Recognition of an actinomycete COQ10 START domain by a helical minibinder

The site on this target, a coenzyme Q-binding protein COQ10 START domain-containing protein from Actinomycetes, poses a problem of mixed chemistry. Methionine and branched aliphatic side chains lie close to lysine, serine and several carboxylates. A binder must cover the nonpolar surface without stripping water from polar groups for which it offers no partner.

Target sequence: MHVVHSTCPGAGTADAVWKVLTDCEAFPDFMEGVNEVTISGEDGDRRTSSWVVELKGSEMEWDQEDVLDPERRRWEFRQSDGDLAHYEGYWQVVEDGGTAALELKVEFDVGLPMVAEMIHPAVAKALERYQRDIVEQSA

Starting binder, 75 residues: SEEEVEKAIEERFEELKEKADEIEDKAENGGEEEADEIYEMAKDLDEELDEAFFAAIEFFKKERKEEKKKEKKKQ

The two are predicted to dock like this:
């Protein structure tokens, strides 16, 4: 089990960050390595989505359950089925005066027992890059 | 067999770790005239690591799909 917990400061407003973050079907337009995101269902504050993301040239595919709280600007997620052994966490927009930062916490296991410790830095780096891409897109 | 492929994957990553140790040692003990060589060695190692990761990921994805098929048939 590996954990990424990082906060990325930005120059945009909390609403701008939240809008870019939750419009996740657009991620392939500005995030290298995110090939496809499809929102497959929405019901109240719950959403289901499907993801195709590259890891070292291989496409990792999974289905994901999302719980969004627009008032808190918080998005909790977990894999419901897919290529990963474990994937669960949250995005949280953190407001500091007139600008916002984006918090990410993810617990994950790629399910590759022999290479897990060697590959998790690459996964963490990719997640932190996506985080940065979101805050930059929102500015 | 699956065990033979898993062992080959382990041996490959151990080999690549040894190459990384060699590059680190050369960088600590070398002079400026070795900087270009160290850079090319590091670049080659990154490419080998990417290929090794890709092969390992594809192998374990296939194993997981086969395990899911077996579990589904038992239901």
């Amino acid at each position: 089990m590996h954990v990424v917990h990082s906060t990325c400061p930005g120059a945009g407003t909390a609403d701008a960050v939240w809008k870019v973050l939750t419009d996740c079907e657009a991620f392939p337009d500005f995030m290298e390595g995110v090939n496809e995101v499809t929102i497959s269902g929405e019901d109240g504050d719950r959403r289901t989505s499907s993801w195709v993301v590259e890891l070292k040239g291989s496409e990792m595919e999974w289905d994901q359950e999302d719980v969004l709280d627009p008032e808190r600007r918080r998005w909790e997620f977990r894999q419901s089925d897919g290529d990963l052994a474990h994937y669960e966490g949250y995005w949280q927009v953190v407001e500091d005066g007139g600008t916002a930062a984006l918090e990410l916490k993810v617990e994950f296991d790629v399910g590759l027992p022999m290479v897990a410790e060697m590959i998790h830095p690459a996964v963490a780096k990719a997640l932190e890059r996506y985080q940065r891409d979101i805050v930059e897109q929102s500015a | 067999s699956e065990e033979e492929v898993e062992k080959a994957i382990e041996e490959r990553f151990e080999e690549l770790k040894e190459k990384a140790d060699e590059i680190e040692d050369k960088a600590e003990n070398g002079g400026e005239e070795e900087a270009d060589e160290i850079y090319e060695m590091a670049k080659d190692l990154d490419e080998e690591l990417d290929e090794a990761f890709f092969a390992a990921i594809e192998f374990f994805k296939k194993e997981r799909k086969e395990e899911k098929k077996k579990e589904k048939k038992k239901q």

All structures and effects described here come from a prediction model and its scoring of the interface, and none has been confirmed by experiment.

The binder starts with two helices against the site. On the first, E6 and E10 touch target M114, while F13 rests on target V115 and M118. On the second, F53, F54, I57 and F60 supply nonpolar contacts, and D50, E58, K61 and K68 supply polar ones. Every mutation is made in the binder, and each trial is compared with the baseline, the best design up to that point.

Trial 1. K26->L with F54->H comes out about level in the prediction. Position 26 has no steady target contact in either form. F54 lies against target G57 and S58, whereas histidine keeps only S58 and adds a hydrogen bond to it. Binder K61 meanwhile loses its own bond to that serine, so gain and loss may cancel. The baseline stands.

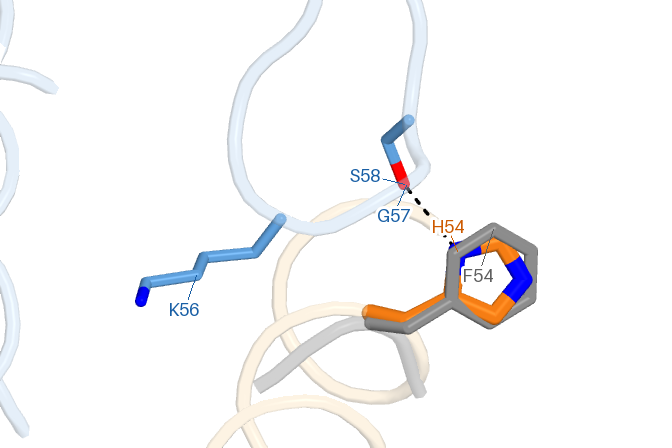
F54->H beside target K56, G57 and S58, with the old side chain gray, the new one orange and target residues blue, as in all close-ups. Throughout, dashed lines are the polar contacts of just the one model drawn; the text goes by what most predictions agree on, which may be fewer bonds.

Trial 2. F53->V, K61->Y and K68->T together are predicted to bind far worse and are discarded. In the baseline, F53 touches target K56, M118 and I119, K61 hydrogen-bonds to target S58 and the E59 backbone, and K68 pairs with target D81. The variant cannot be placed reliably. Losing a large ring and two positive charges is a plausible cause, though the share of each is unknown.

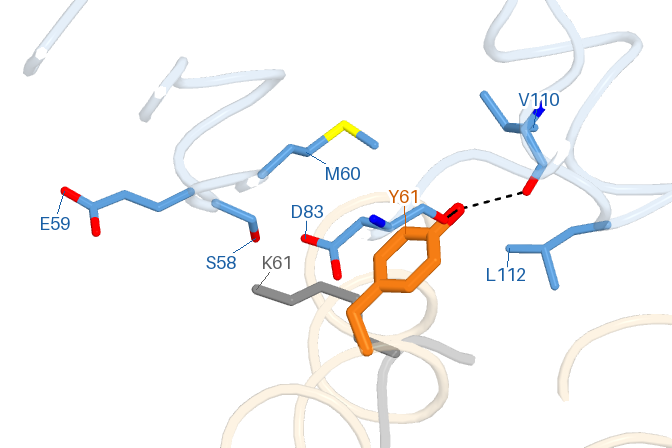
K61->Y with target S58, E59, M60 and D83.

Trial 3. F13->Y is disfavored by the calculation and is not kept. The phenylalanine sits on target V115 and M118, but with tyrosine the model finds no dependable arrangement. Since the only addition is a hydroxyl, the likely cost is crowding or burial of a polar group against side chains that make poor hydrogen-bond partners.

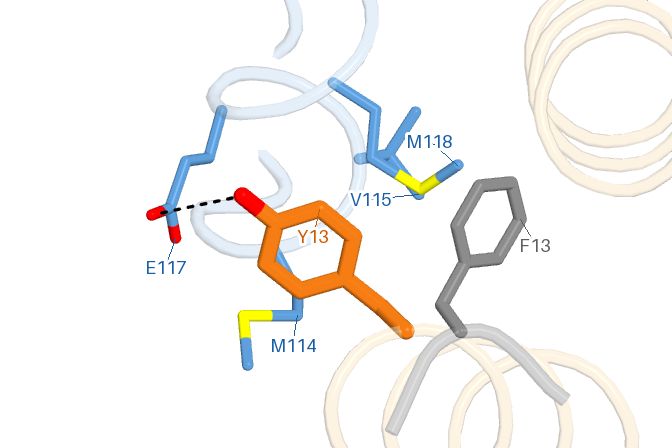
F13->Y with target M114, V115, E117 and M118.

Trial 4. E6->Y with F60->Y leaves predicted binding essentially unchanged. Y6 touches target M114 as the glutamate does, and Y60 retains target L112 while giving up M114. Binder R64 trades its contact with target A85 for a hydrogen bond to the G82 backbone. These exchanges bring no net advantage, and the baseline remains.

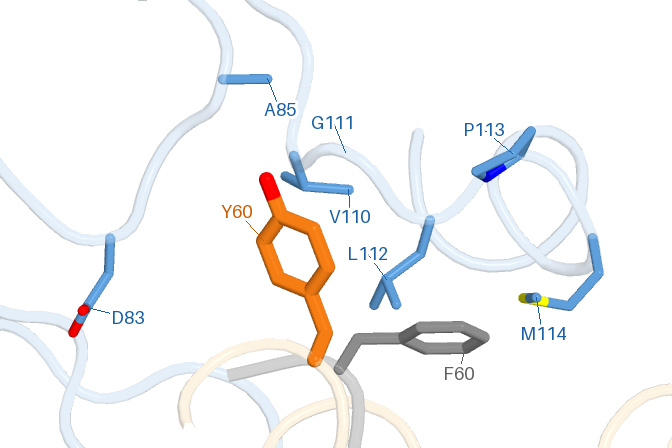
F60->Y with target V110, L112, P113 and M114.

Trial 5. A56->M with R64->N is inferior by the score and is dropped. Binder A56 only grazes target L112 and V115, and R64 lies against target A85, near the acidic D81 and D83. The variant's placement is uncertain. Methionine may be too long for the space, or asparagine may lack the reach and charge of arginine; the trial cannot separate these explanations.

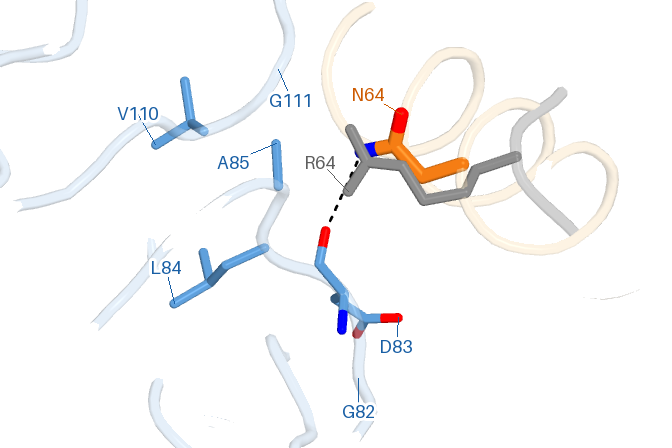
R64->N with target G82, D83 and A85.

Trial 6. R64->Y alone is predicted to weaken binding, so arginine stays. The contact with target A85 gives way to a complex the model cannot settle. Both neutral replacements for R64 appear in losing variants, which suggests that a flexible cation suits this acidic loop even though the baseline shows no salt bridge from it.

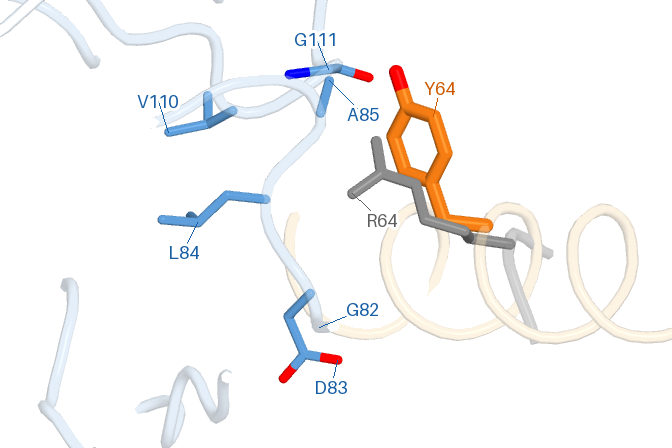
R64->Y with target G82, D83, L84 and A85.

Trial 7. E10->K is neither favored nor disfavored by the calculation. Lysine lies against target M114 just as glutamate does. Indifference to a reversal of charge implies that the contact uses the methylene groups common to both side chains. The baseline keeps E10.

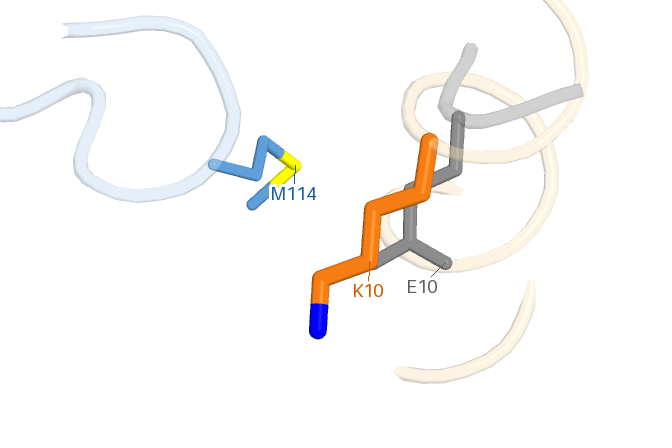
E10->K with target M114.

Trial 8. F60->Y, this time alone, is about equal to the baseline by the score and is not adopted. The ring exchanges target L112 and M114 for V110, G111 and L112. Unlike position 13, this position accepts a hydroxyl, perhaps because the ring can slide along the target loop and leave the polar group exposed.

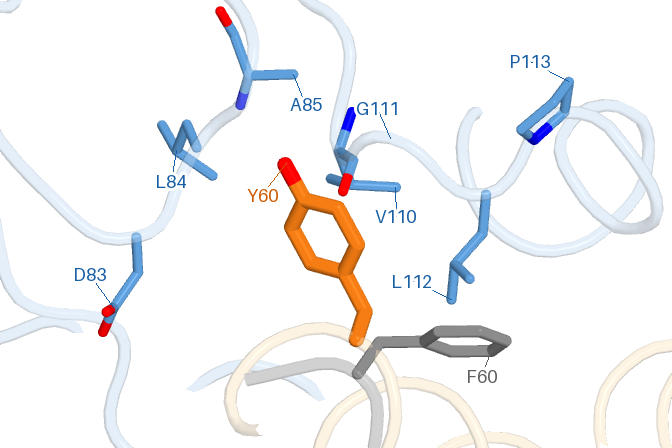
F60->Y with target V110, G111, L112 and P113.

Trial 9. E10->H, D50->Q and F53->W come out behind in the prediction and are set aside. The original residues provide a contact with target M114, a salt bridge to target K56, and ring packing on target K56, M118 and I119, respectively. No trustworthy pose emerges for the variant. Glutamine cannot form the ion pair and tryptophan may crowd the site, but neither is tested separately.

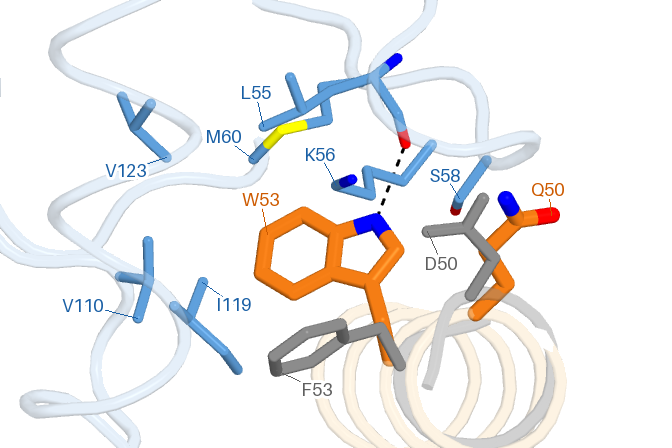
F53->W and D50->Q with target L55, K56, M60 and I119.

Trial 10. F53->M with E58->F is predicted to bind worse, and the baseline holds. The pair removes the ring that touches target M118 and I119 and the carboxylate that hydrogen-bonds to target S58, and the resulting geometry is unresolved. Methionine is nonpolar but may be a poor substitute for a flat, rigid surface; the change at binder position 58 could also be responsible.

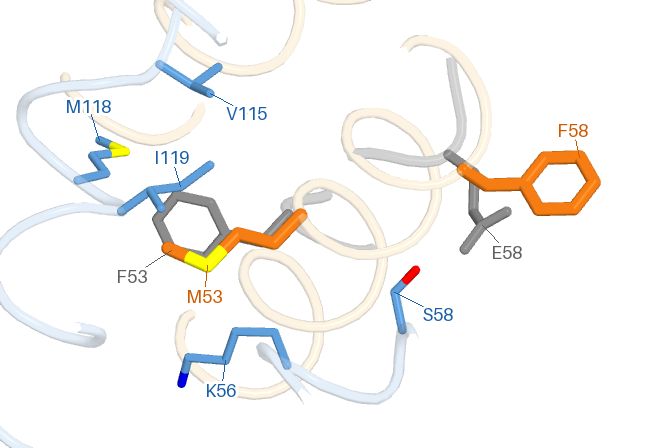
F53->M and E58->F with target K56, S58, M118 and I119.

Trial 11. F54->H with I57->M makes no appreciable difference to predicted binding and is not retained. Histidine replaces packing on target G57 and S58 with a hydrogen bond to the G57 backbone. Methionine reaches target M60 and L112, where isoleucine meets L55, K56, S58 and I119. Binder D46 gains a salt bridge to target K56, while binder E58 and K61 lose their bonds to target S58. The contacts appear to be redistributed without being improved.

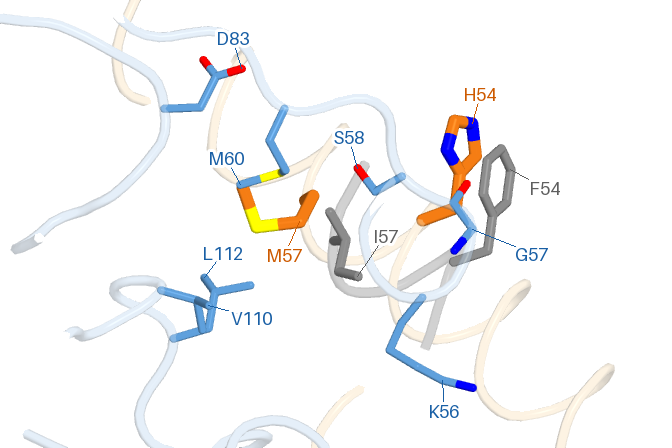
I57->M and F54->H with target G57, S58, M60 and L112.

Trial 12. V5->I with A56->V is superior by the score and becomes the baseline. Position 5 makes no steady target contact before or after, but V56 packs against target V115, which alanine scarcely reaches. The binder also shifts: its I9 and E10 meet target L112 and its F13 meets M114, while its F53 leaves M118 and its F54 withdraws from G57 and S58. A small gap filled by valine is a reasonable explanation, although an indirect effect of I5 cannot be excluded.

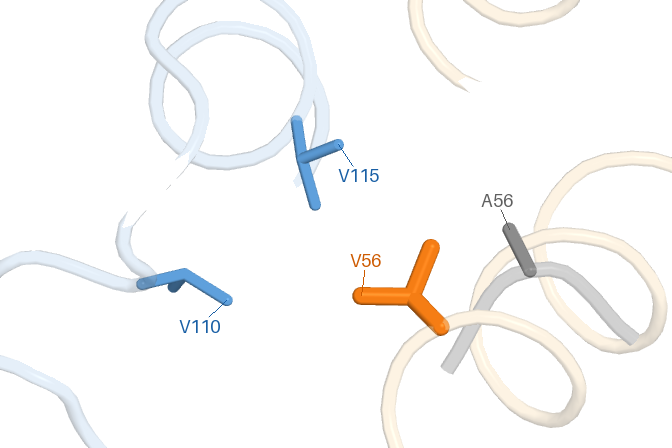
A56->V with target V110 and V115.

Trial 13. I9->L, D25->E and V56->D are strongly disfavored by the calculation and are rejected. In the baseline, I9 touches target L112, V56 touches target V115, and D25 has no steady partner. The variant has no reliable placement. Aspartate is the natural suspect, since burying a carboxylate against valine is costly and the other mutations are conservative, but it is not isolated.

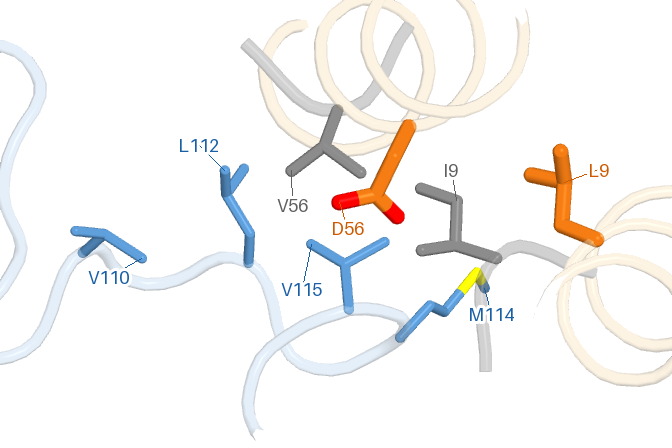
V56->D and I9->L with target L112, M114 and V115.

Trial 14. A20->R is predicted to strengthen binding and is carried forward. Alanine hardly reaches target M118, whereas arginine lies against it. The long aliphatic stem probably extends the covered surface, and the positive tip is suited to the neighboring target E117, although no salt bridge is seen at this stage.

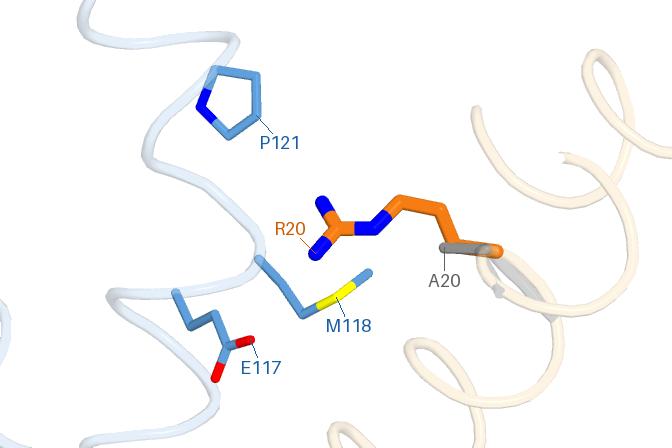
A20->R with target E117, M118 and P121.

Trial 15. F53->Y with I57->M comes out far behind in the prediction and is discarded. Tyrosine keeps target L55, K56, S58, V115 and I119 but loses M60, while methionine keeps target M60 and adds S58. Binder E6, I9 and E10 all lose target L112, and new contacts, including a salt bridge from binder K17 to target E117, evidently do not compensate. The tolerance of I57->M in trial 11 points toward the hydroxyl, though that trial used a different baseline.

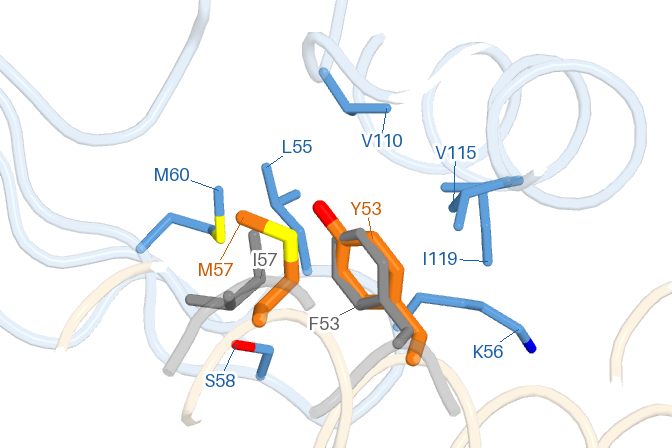
F53->Y and I57->M with target L55, S58, M60, V115 and I119.

Trial 16. E10->D, F13->I and E14->L are predicted to weaken binding greatly, and none is kept. All three original residues touch target M114; E10 also bonds to its backbone and meets L112, and F13 spans V115 and M118 as well. The model cannot position the variant with confidence. Shorter side chains at 10 and 13 may fail to reach this surface, but their separate effects are unknown.

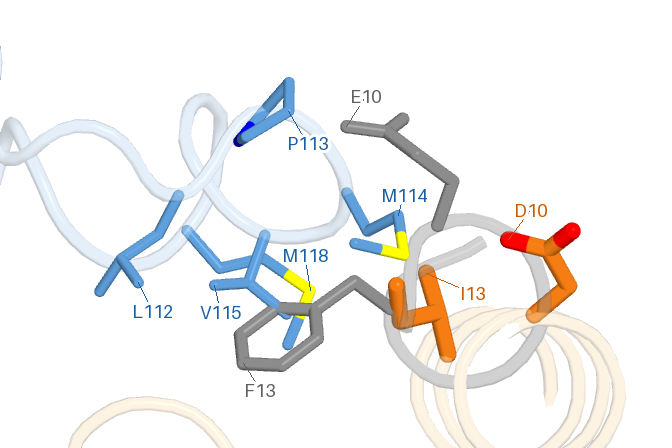
F13->I and E10->D with target L112, M114, V115 and M118.

Trial 17. F60->V alone is far inferior by the score, and the baseline is unchanged. Valine still touches target L112, as phenylalanine does, but the whole binder moves. Its F54 returns to target G57 and S58, while its I9 and E10 lose L112 and its F13 loses M114. In this sequence, the smaller residue seems to undo much of the arrangement reached in trial 12.

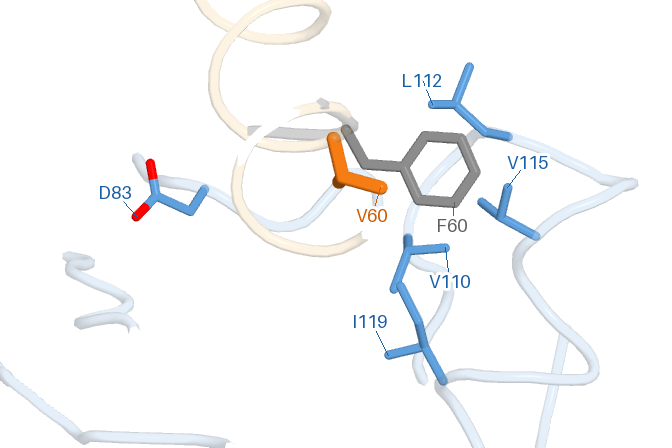
F60->V with target D83, V110, L112 and V115, the old binder laid onto the new pose.

Trial 18. F54->Y with K68->N is predicted to bind about as well as the baseline and is not adopted. Either ring at position 54 only brushes target S58. Asparagine gives up the salt bridge from K68 to target D81 at little apparent cost, perhaps because water largely screens an ion pair at the rim of an interface.

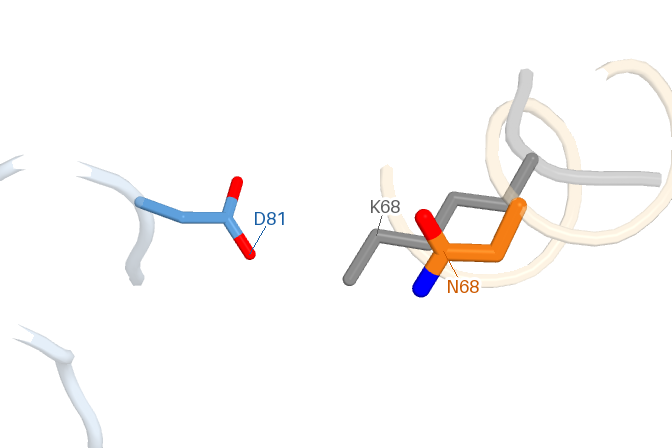
K68->N with target D81.

Trial 19. E11->D, E58->K and F60->V together come out ahead in the prediction and form the new baseline. Positions 11 and 58 have no steady target contact in either form. V60 meets target D83 instead of L112, binder V56 takes up L112, binder E10 moves from L112 to P113, and binder I57 gains target S58. Because F60->V alone is so unfavorable, its companions must alter its effect. Lysine may complement the nearby acidic target surface, but the contacts do not explain the reversal.

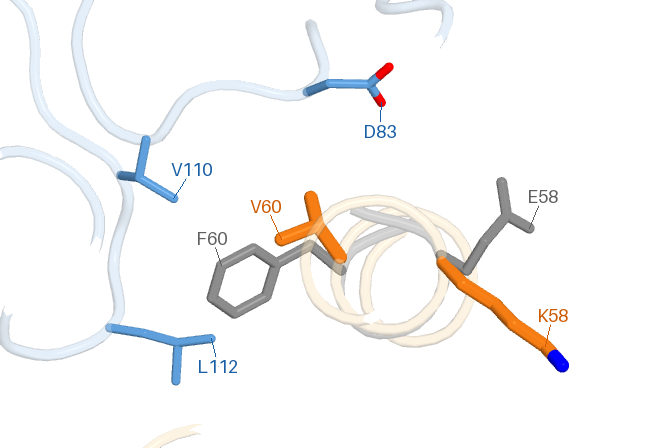
F60->V and E58->K with target D83, V110 and L112.

The best design overall is that of trial 19, which carries V5->I, E11->D, A20->R, A56->V, E58->K and F60->V. It is predicted to bind far better than the starting design, and its interface is modelled with confidence.

Final binder: SEEEIEKAIEDRFEELKEKRDEIEDKAENGGEEEADEIYEMAKDLDEELDEAFFAVIKFVKKERKEEKKKEKKKQ

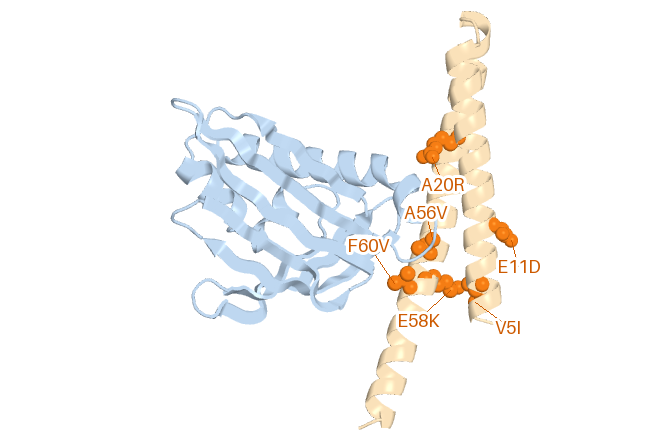
The final complex, with the target pale blue, the binder pale orange and the side chains that differ from the start as orange spheres.

The predictions favor a closely fitted nonpolar center. Binder F13 covers target M114, V115 and M118, and binder F53 covers target L55, S58, M60, V115 and I119. Phenylalanine is the best-supported choice at both, although position 53 is never changed alone. A compact nonpolar residue such as valine suits binder position 56, against target L112 and V115, with binder I9 and F59 also covering L112 and binder I57 meeting M60.

Around this center, the predictions favor long side chains of complementary charge. In the final model, binder R20 lies on target M118 and pairs with E117, binder D46 and D50 pair with target K56, and binder K61, R64 and K68 engage the acidic loop containing target D81 and D83. Single mutations support the arginines at 20 and 64, whereas K68 appears dispensable and position 54 accepts several rings.

The calculations argue against a hydroxyl at position 13 or a tyrosine at 64 and, less directly, against a charge at 56 or any of the tested replacements for F53. Position 60 depends on its context: aromatic residues serve in the earlier designs, and valine is favored only in the company of D11 and K58.